A tyrosine on one helix of the ferric uptake regulation protein from Alphaproteobacteria sits in the middle of this binding site, with an arginine as its immediate neighbour. That protein is the target, and the binder is a 67-residue minibinder with three helices.

Target sequence: MSLKKNNETHANKVYNFLKKKKKPLSAYEILKELASEGISAPTTIYRALNKLVSNGLIHKIESLNAWTVCCGNHDNKVPIFEICKSCGNVTEHLDINIANSIKSLSEKTGFLADNPIFEIHGQCNDCI

Starting binder: GSELERLMNSSYPDMQRLVDLMTEAGAGDDEEFVRQNRSKLSRRVQRLYDRFMRLWRAEEAARRAAQ

Predicted starting complex, target first:
């Protein structure tokens, strides 16, 4: 059984919380918010996060050391995250020109990219 | 800021190693796994886990006292 809300797994609890907050959260933030729901150790949060990442349901934002819900089908797609430095809002995009540029670079260099990730830091329209 | 938050942020690779071992073993309960497998963990990982649990329990005690 994958991550259905009614299964009451730790991964389900973490996923539902991330969906509710709609912004990236650190493992510590998730641990603090879910302490009352029977999560008794920091390692439990990391195990849940790893499972959710492997299932393609969330993505780790390395520059923030935080996790966020992925908004689209992850098969054969490259996530492009726009991260607002002022409010912390993260928006996931797929841009065909960027995807084609990654492909062209890989052909030129011979490097086979495995799960390329773009994290772009800036300011969103509401914070300009 | 808290000491636990800083520890979680700075020790992620070491904690990830322990988490991988638990996952490979099919562990259900993290505390039980560490108790039963302590001798298989490096001293560094043992001390890191013990510090995580001590700090976590202290934060939980403080949270309960503030309610």
């Amino acid at each position: 059984m994958s991550l259905k809300k009614n299964n009451e797994t730790h991964a389900n609890k973490v996923y539902n919380f991330l969906k509710k907050k709609k912004k990236p959260l650190s493992a510590y933030e998730i641990l603090k918010e879910l302490a009352s729901e029977g999560i008794s150790a920091p390692t439990t949060i990391y195990r849940a996060l790893n499972k959710l990442v492997s299932n393609g349901l969330i993505h780790k934002i390395e520059s923030l050391n935080a996790w966020t819900v992925c908004c689209g089908n992850h098969d054969n797609k490259v996530p492009i995250f726009e991260i607002c430095k002022s409010c912390g809002n993260v928006t996931e995009h797929l841009d065909i020109n960027i995807a084609n540029s990654i492909k062209s670079l890989s052909e030129k260099t011979g490097f086979l990219a495995d799960n390329p990730i773009f994290e772009i830091h800036g300011q969103c329209n509401d914070c300009i | 800021g808290s000491e636990l938050e800083r520890l979680m942020n700075s020790s992620y690779p070491d904690m990830q190693r322990l988490v991988d071992l638990m996952t490979e073993a099919g562990a259900g309960d993290d505390e039980e796994f560490v108790r039963q497998n302590r001798s298989k963990l490096s001293r560094r990982v043992q001390r890191l886990y013990d510090r995580f649990m001590r700090l976590w329990r202290a934060e939980e005690a403080a949270r309960r006292a503030a309610q």

At the start, binder helix 1 runs across target Y28, Y46 and R47. Helix 2 brings D30 up to target T43, T44 and R47, and helix 3 covers the area around target L31 and P42. All structures and binding outcomes here are computed predictions, not measurements. Each trial mutates the best design so far, called the baseline.

Trial 1 makes Y49H, W56I and E59V in helix 3, and the modelled complex seems far more loosely bound. Isoleucine still meets target S40 and P42 but lacks the tryptophan's reach to L31 and A35. Binder H49 lets go of target T43, and V59 gives up the bonds to target Y28 and K32. Any of these losses could matter, and the baseline stays.

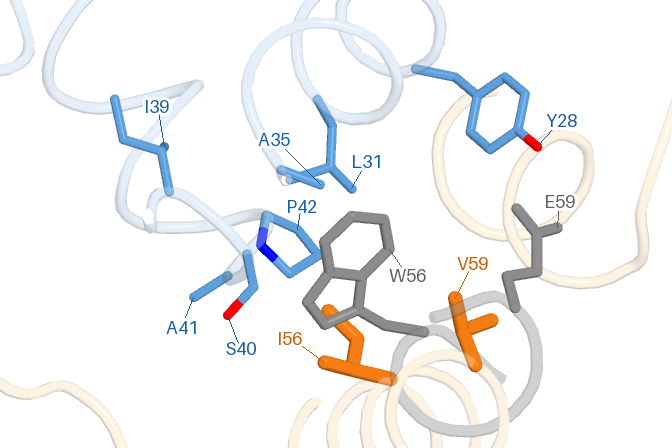
W56I and E59V near target Y28, L31, A35 and P42, with old side chains gray, new ones orange and target residues blue. The close-ups each come from a single predicted structure, whose polar contacts are dashed; the text goes by what most predictions agree on, which may be fewer bonds.

Trial 2 is T23D in helix 1, which basically pushes predicted binding nowhere. The threonine only grazes target R47, whereas aspartate rests against it and forms a salt bridge. The cost of stripping water from the charges may cancel the gain. The mutation is not kept.

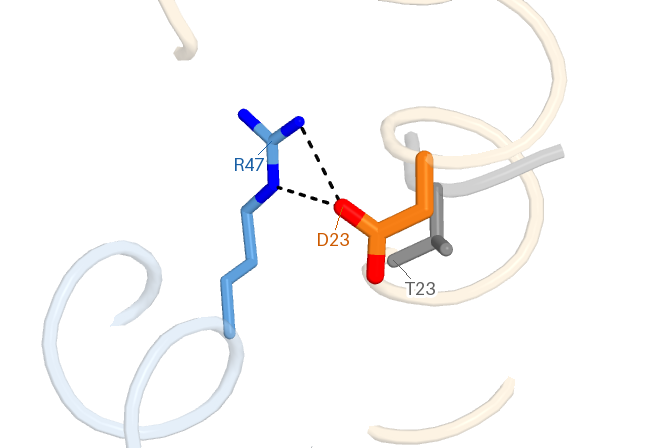
T23D beside target R47.

In trial 3, according to the prediction, D30R makes the binder worse at holding the target. The aspartate hydrogen-bonds to target T43 and T44 and pairs with R47. Arginine keeps a bond to target T44 but puts a positive charge near R47, probably turning attraction into repulsion. The binder keeps D30.

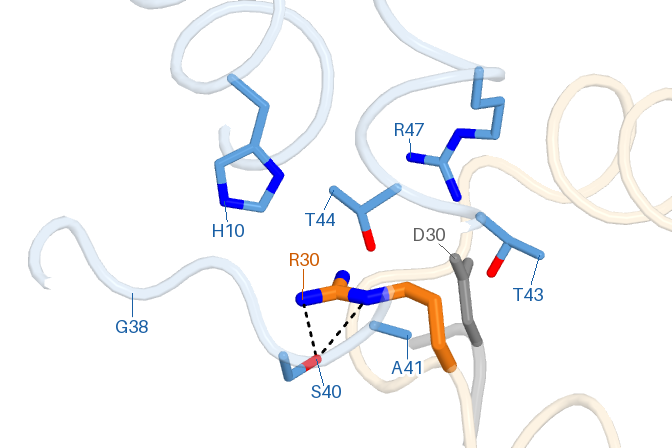
D30R with target A41, T43, T44 and R47.

Trial 4 combines M22L, T23D and F52M, and likely wins on predicted binding against the baseline. In helix 1, L22 lies against target R47 and adds a backbone hydrogen bond to it, while D23 supplies its salt bridge. In helix 3, flexible M52 keeps the phenylalanine's contact with target P42 and also reaches Y46. Since T23D alone ties, the gain may come from the other mutations or the combination. All three enter the baseline.

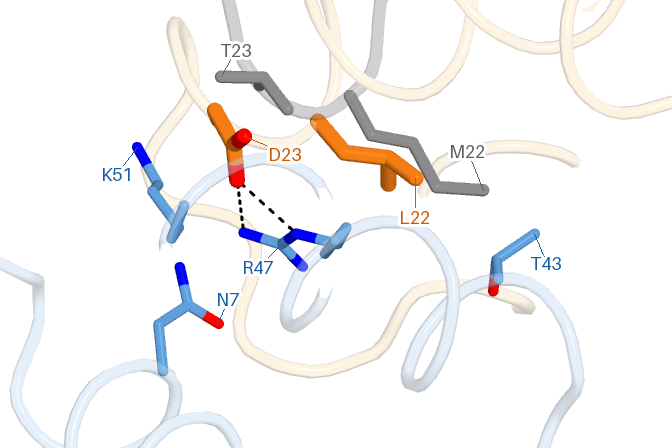
M22L and T23D near target T43, R47 and K51.

With E5D, trial 5, the modelled complex seems more tightly bound. This helix 1 residue still leans on target Y28 and now hydrogen-bonds to S26. The charge is unchanged, so the shorter side chain probably places its carboxylate better. D5 is carried forward.

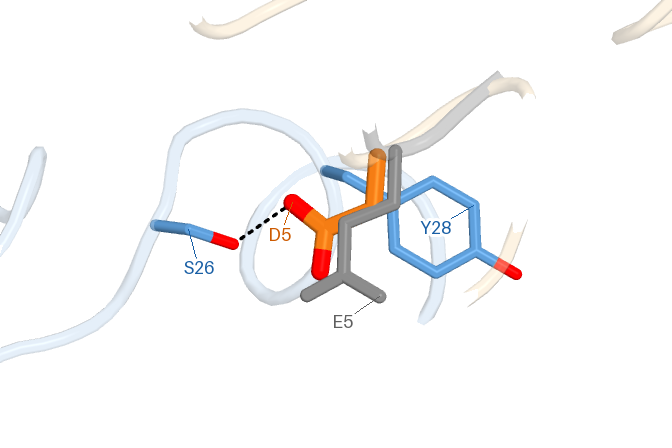
E5D beside target S26 and Y28.

Trial 6 puts L4F, M8D and Y12D into helix 1, pushing predicted binding sharply downward. F4 stays on target Y28, but D8 trades the methionine's packing against target A27, Y28, L31, P42 and Y46 for a hydrogen bond to N65. Binder D12 finds no lasting partner, and the binder shifts position. Carboxylates probably suit this largely nonpolar surface poorly. The baseline stands.

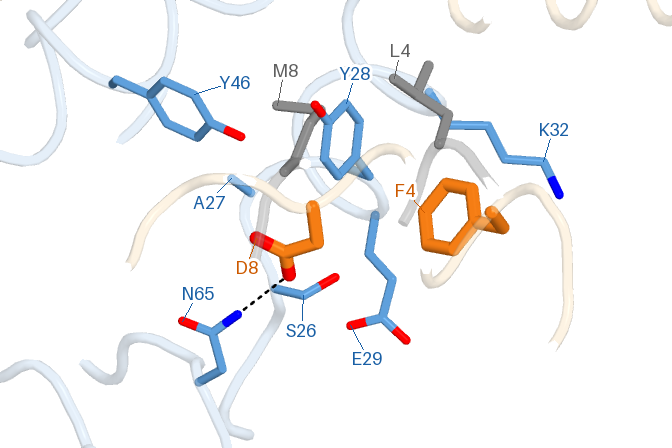
M8D and L4F near target Y28, Y46 and N65.

In trial 7, M8E, D30N and W56L are predicted to make the binder much worse at holding the target. No reliable binding arrangement emerges, so the new contacts are unknown. Binder M8 and W56 both cover target L31 and P42 in the baseline, and adding charge while removing bulk there is a plausible cause. None is kept.

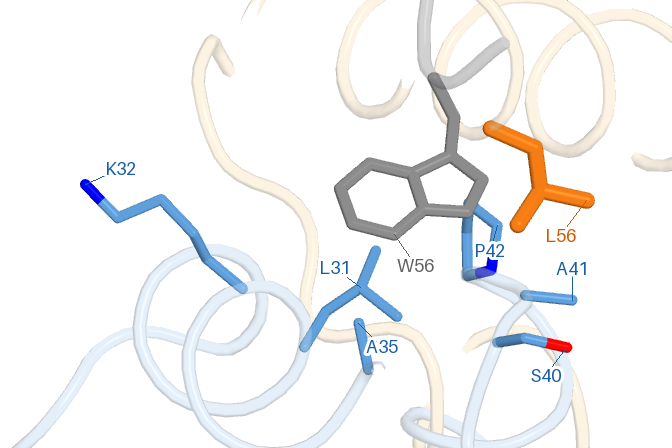
W56L laid onto the baseline's pose, with target L31, K32, A35 and P42.

Trial 8 takes D30N alone, which likely loses to the baseline on predicted binding. Asparagine is about the same size but neutral. It hydrogen-bonds to target R47 but gives up the salt bridge and the bonds to target T43 and T44. Together with D30R, this suggests that the negative charge matters, and D30 stays.

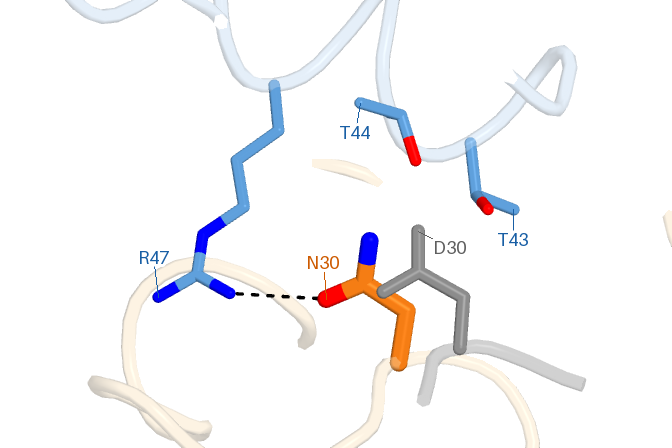
D30N with target T43, T44 and R47.

With D5N, M8A and R63Q, trial 9, the modelled complex seems far more loosely bound, and the binder's placement is uncertain. In the baseline, R63 in helix 3 only brushes target K32, D5 bonds to target S26, and M8 packs broadly. Cutting the methionine back to a methyl group may leave a gap, though its share cannot be separated. The baseline is unchanged.

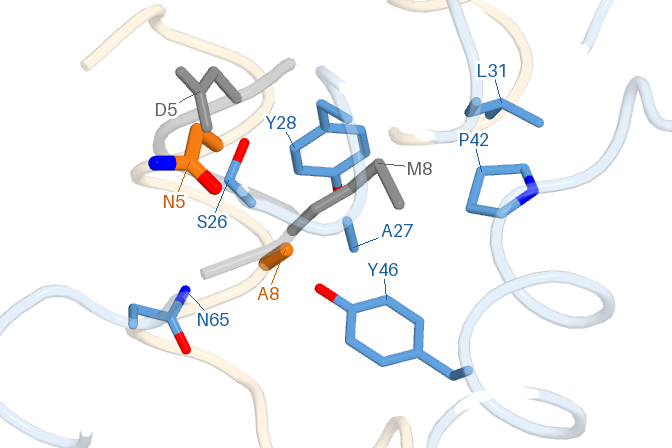
M8A and D5N near target S26, Y28, L31 and Y46.

Trial 10 brings M15L, D23H and A27V, and pushes predicted binding a long way down. In helix 1, L15 nearly loses the methionine's contact with target Y46, and H23 rests on target K51 instead of pairing with R47. In the binder's loop, V27 preserves the backbone bond to target R47. Thinner packing and lost charge may both contribute, and the set is dropped.

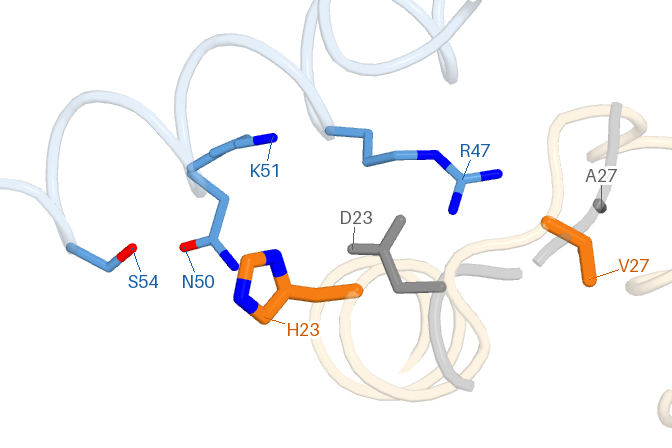
Binder D23H and A27V near target R47, N50 and K51.

In trial 11, according to the prediction, M8I, Y49H and E60D leave the binder far worse at holding the target. Of the methionine's partners, I8 retains only target Y46, so a nonpolar side chain may also need length here. In helix 3, H49 again loses target T43, and D60 loses a marginal contact with target S40. The baseline remains.

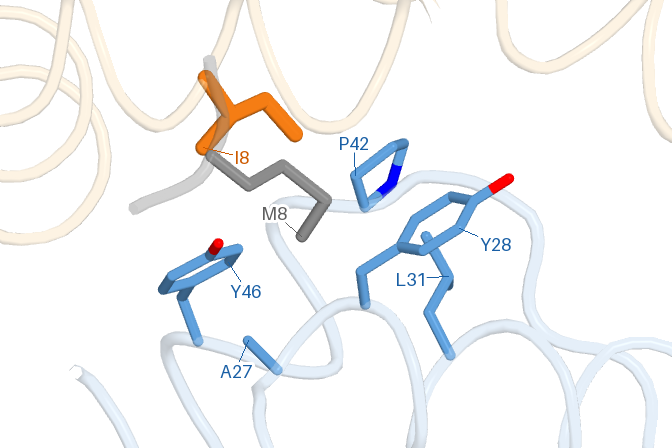
M8I with target A27, Y28, L31, P42 and Y46.

Trial 12 makes M15E, L22W and E60A, and likely loses heavily to the baseline on predicted binding. The variant has no dependable placement from which to read contacts. Glutamate may be unwelcome against target Y46, and tryptophan may crowd the leucine's space by target T43 and R47. Nothing is carried forward.

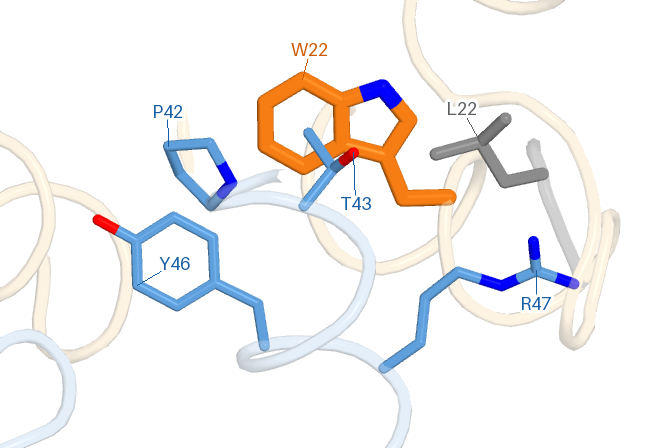
L22W laid onto the baseline's pose, with target T43, Y46 and R47.

With D5E, N9R and M52Q, trial 13, the modelled complex seems much more loosely bound, and its geometry is unresolved. D5E undoes an earlier gain, but designs with E5 do dock, so the other mutations probably contribute. N9R puts a long, charged side chain where asparagine meets target N65, and M52Q puts an amide where methionine meets target P42 and Y46. All are discarded.

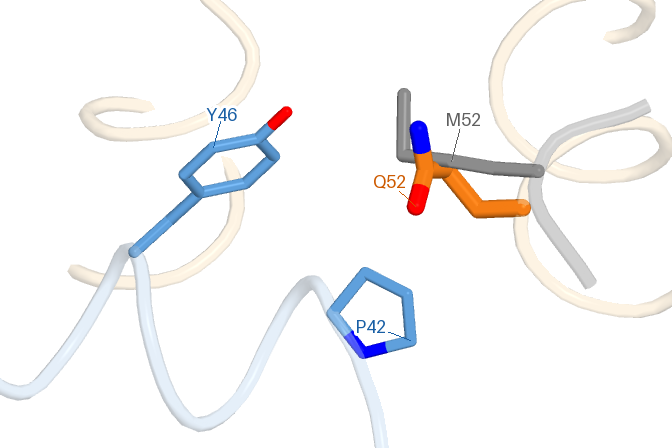
M52Q laid onto the baseline's pose, with target P42 and Y46.

Trial 14 is Y12L, which basically pushes predicted binding downward. The helix 1 tyrosine lies against target Y46, K60 and W67 and hydrogen-bonds to N50, while leucine touches only target Y46 and N65. The ring and hydroxyl appear to span the target's helix and strands in a way leucine cannot. The binder keeps Y12.

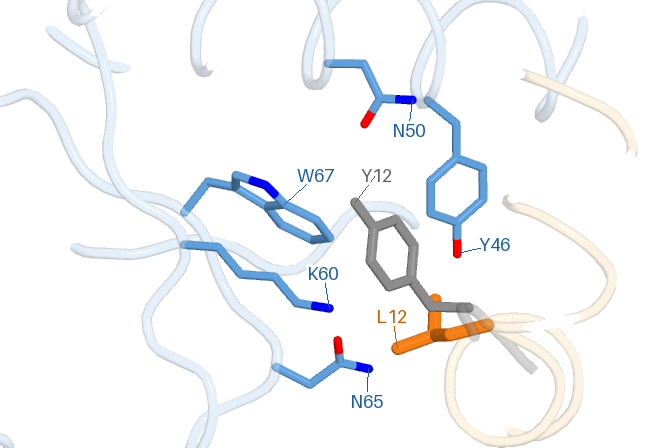
Y12L among target Y46, N50, K60, N65 and W67.

In trial 15, L18Q, A27P and M52D are predicted to make the binder far worse at holding the target, with no trustworthy docking. Binder L18 hardly reaches target T43 and may mainly support the fold. Proline could distort the loop that bonds to target R47, and aspartate brings charge toward target P42 and Y46. These causes remain guesses, and the baseline holds.

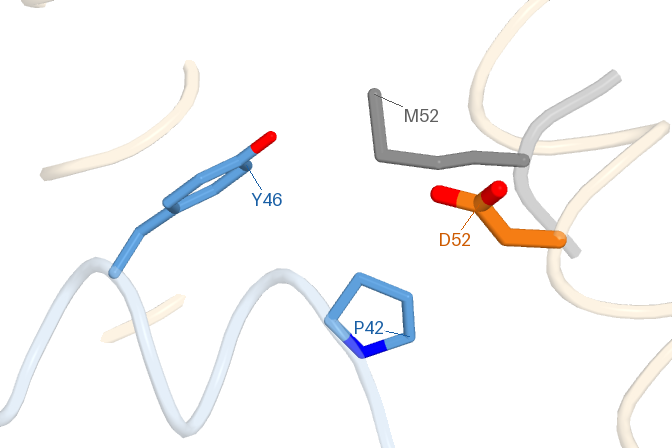
M52D laid onto the baseline's pose, with target P42 and Y46.

Trial 16 joins M15A, L22A and D30F, and likely loses to the baseline on predicted binding by a wide margin. Binder A15 still touches target Y46, but A22 scarcely reaches target R47. Binder F30 lies on target T43 and R47 without the aspartate's hydrogen bonds or salt bridge, which packing probably cannot replace. The mutations are not kept.

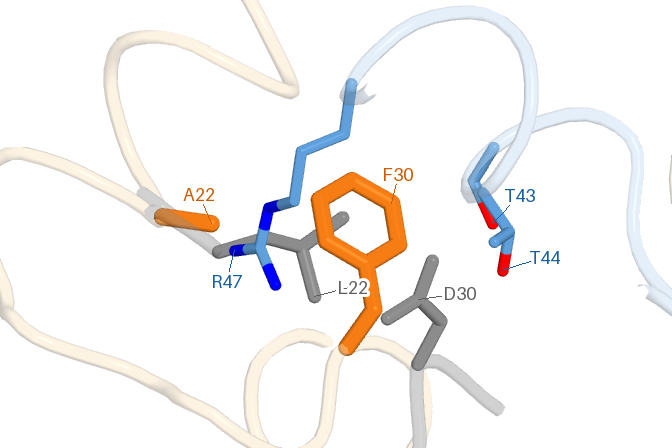
D30F and L22A near target T43, T44 and R47.

The best design is the one from trial 5, carrying E5D, M22L, T23D and F52M. It is predicted to bind far better than the start, and its interface is modelled with confidence.

Final binder: GSELDRLMNSSYPDMQRLVDLLDEAGAGDDEEFVRQNRSKLSRRVQRLYDRMMRLWRAEEAARRAAQ

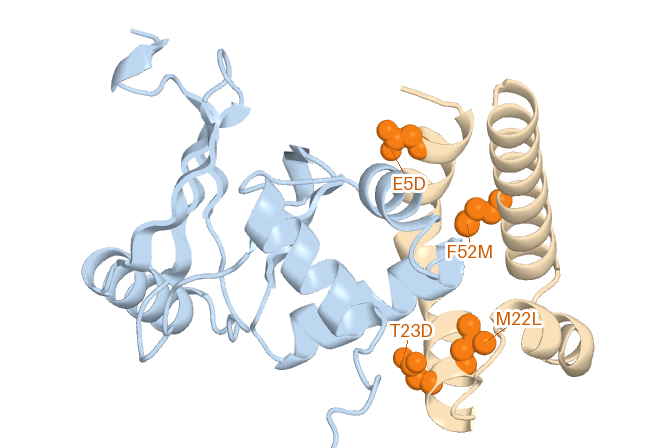
The whole final complex, with the target pale blue, the binder pale orange and side chains that differ from the start as orange spheres.

The predictions favor a binder that covers the target's nonpolar patch around L31, P42 and Y46 with long or large side chains: methionine at binder positions 8, 15 and 52, and tryptophan at 56. That evidence comes from combined mutations, as does the support for binder L22 and D23 beside target R47 and for binder Y49 on target T43. Single mutations give firmer preferences: aspartate at binder position 30 for target T43, T44 and R47, aspartate over glutamate at position 5 for target S26, and tyrosine over leucine at position 12 for target Y46, N50, K60 and W67.

The predictions disfavor a neutral or positive residue at binder position 30, and designs that put charged or shortened side chains over the nonpolar patch. An added salt bridge is not necessarily enough by itself, so they favor keeping that packing intact and fitting polar contacts closely around it.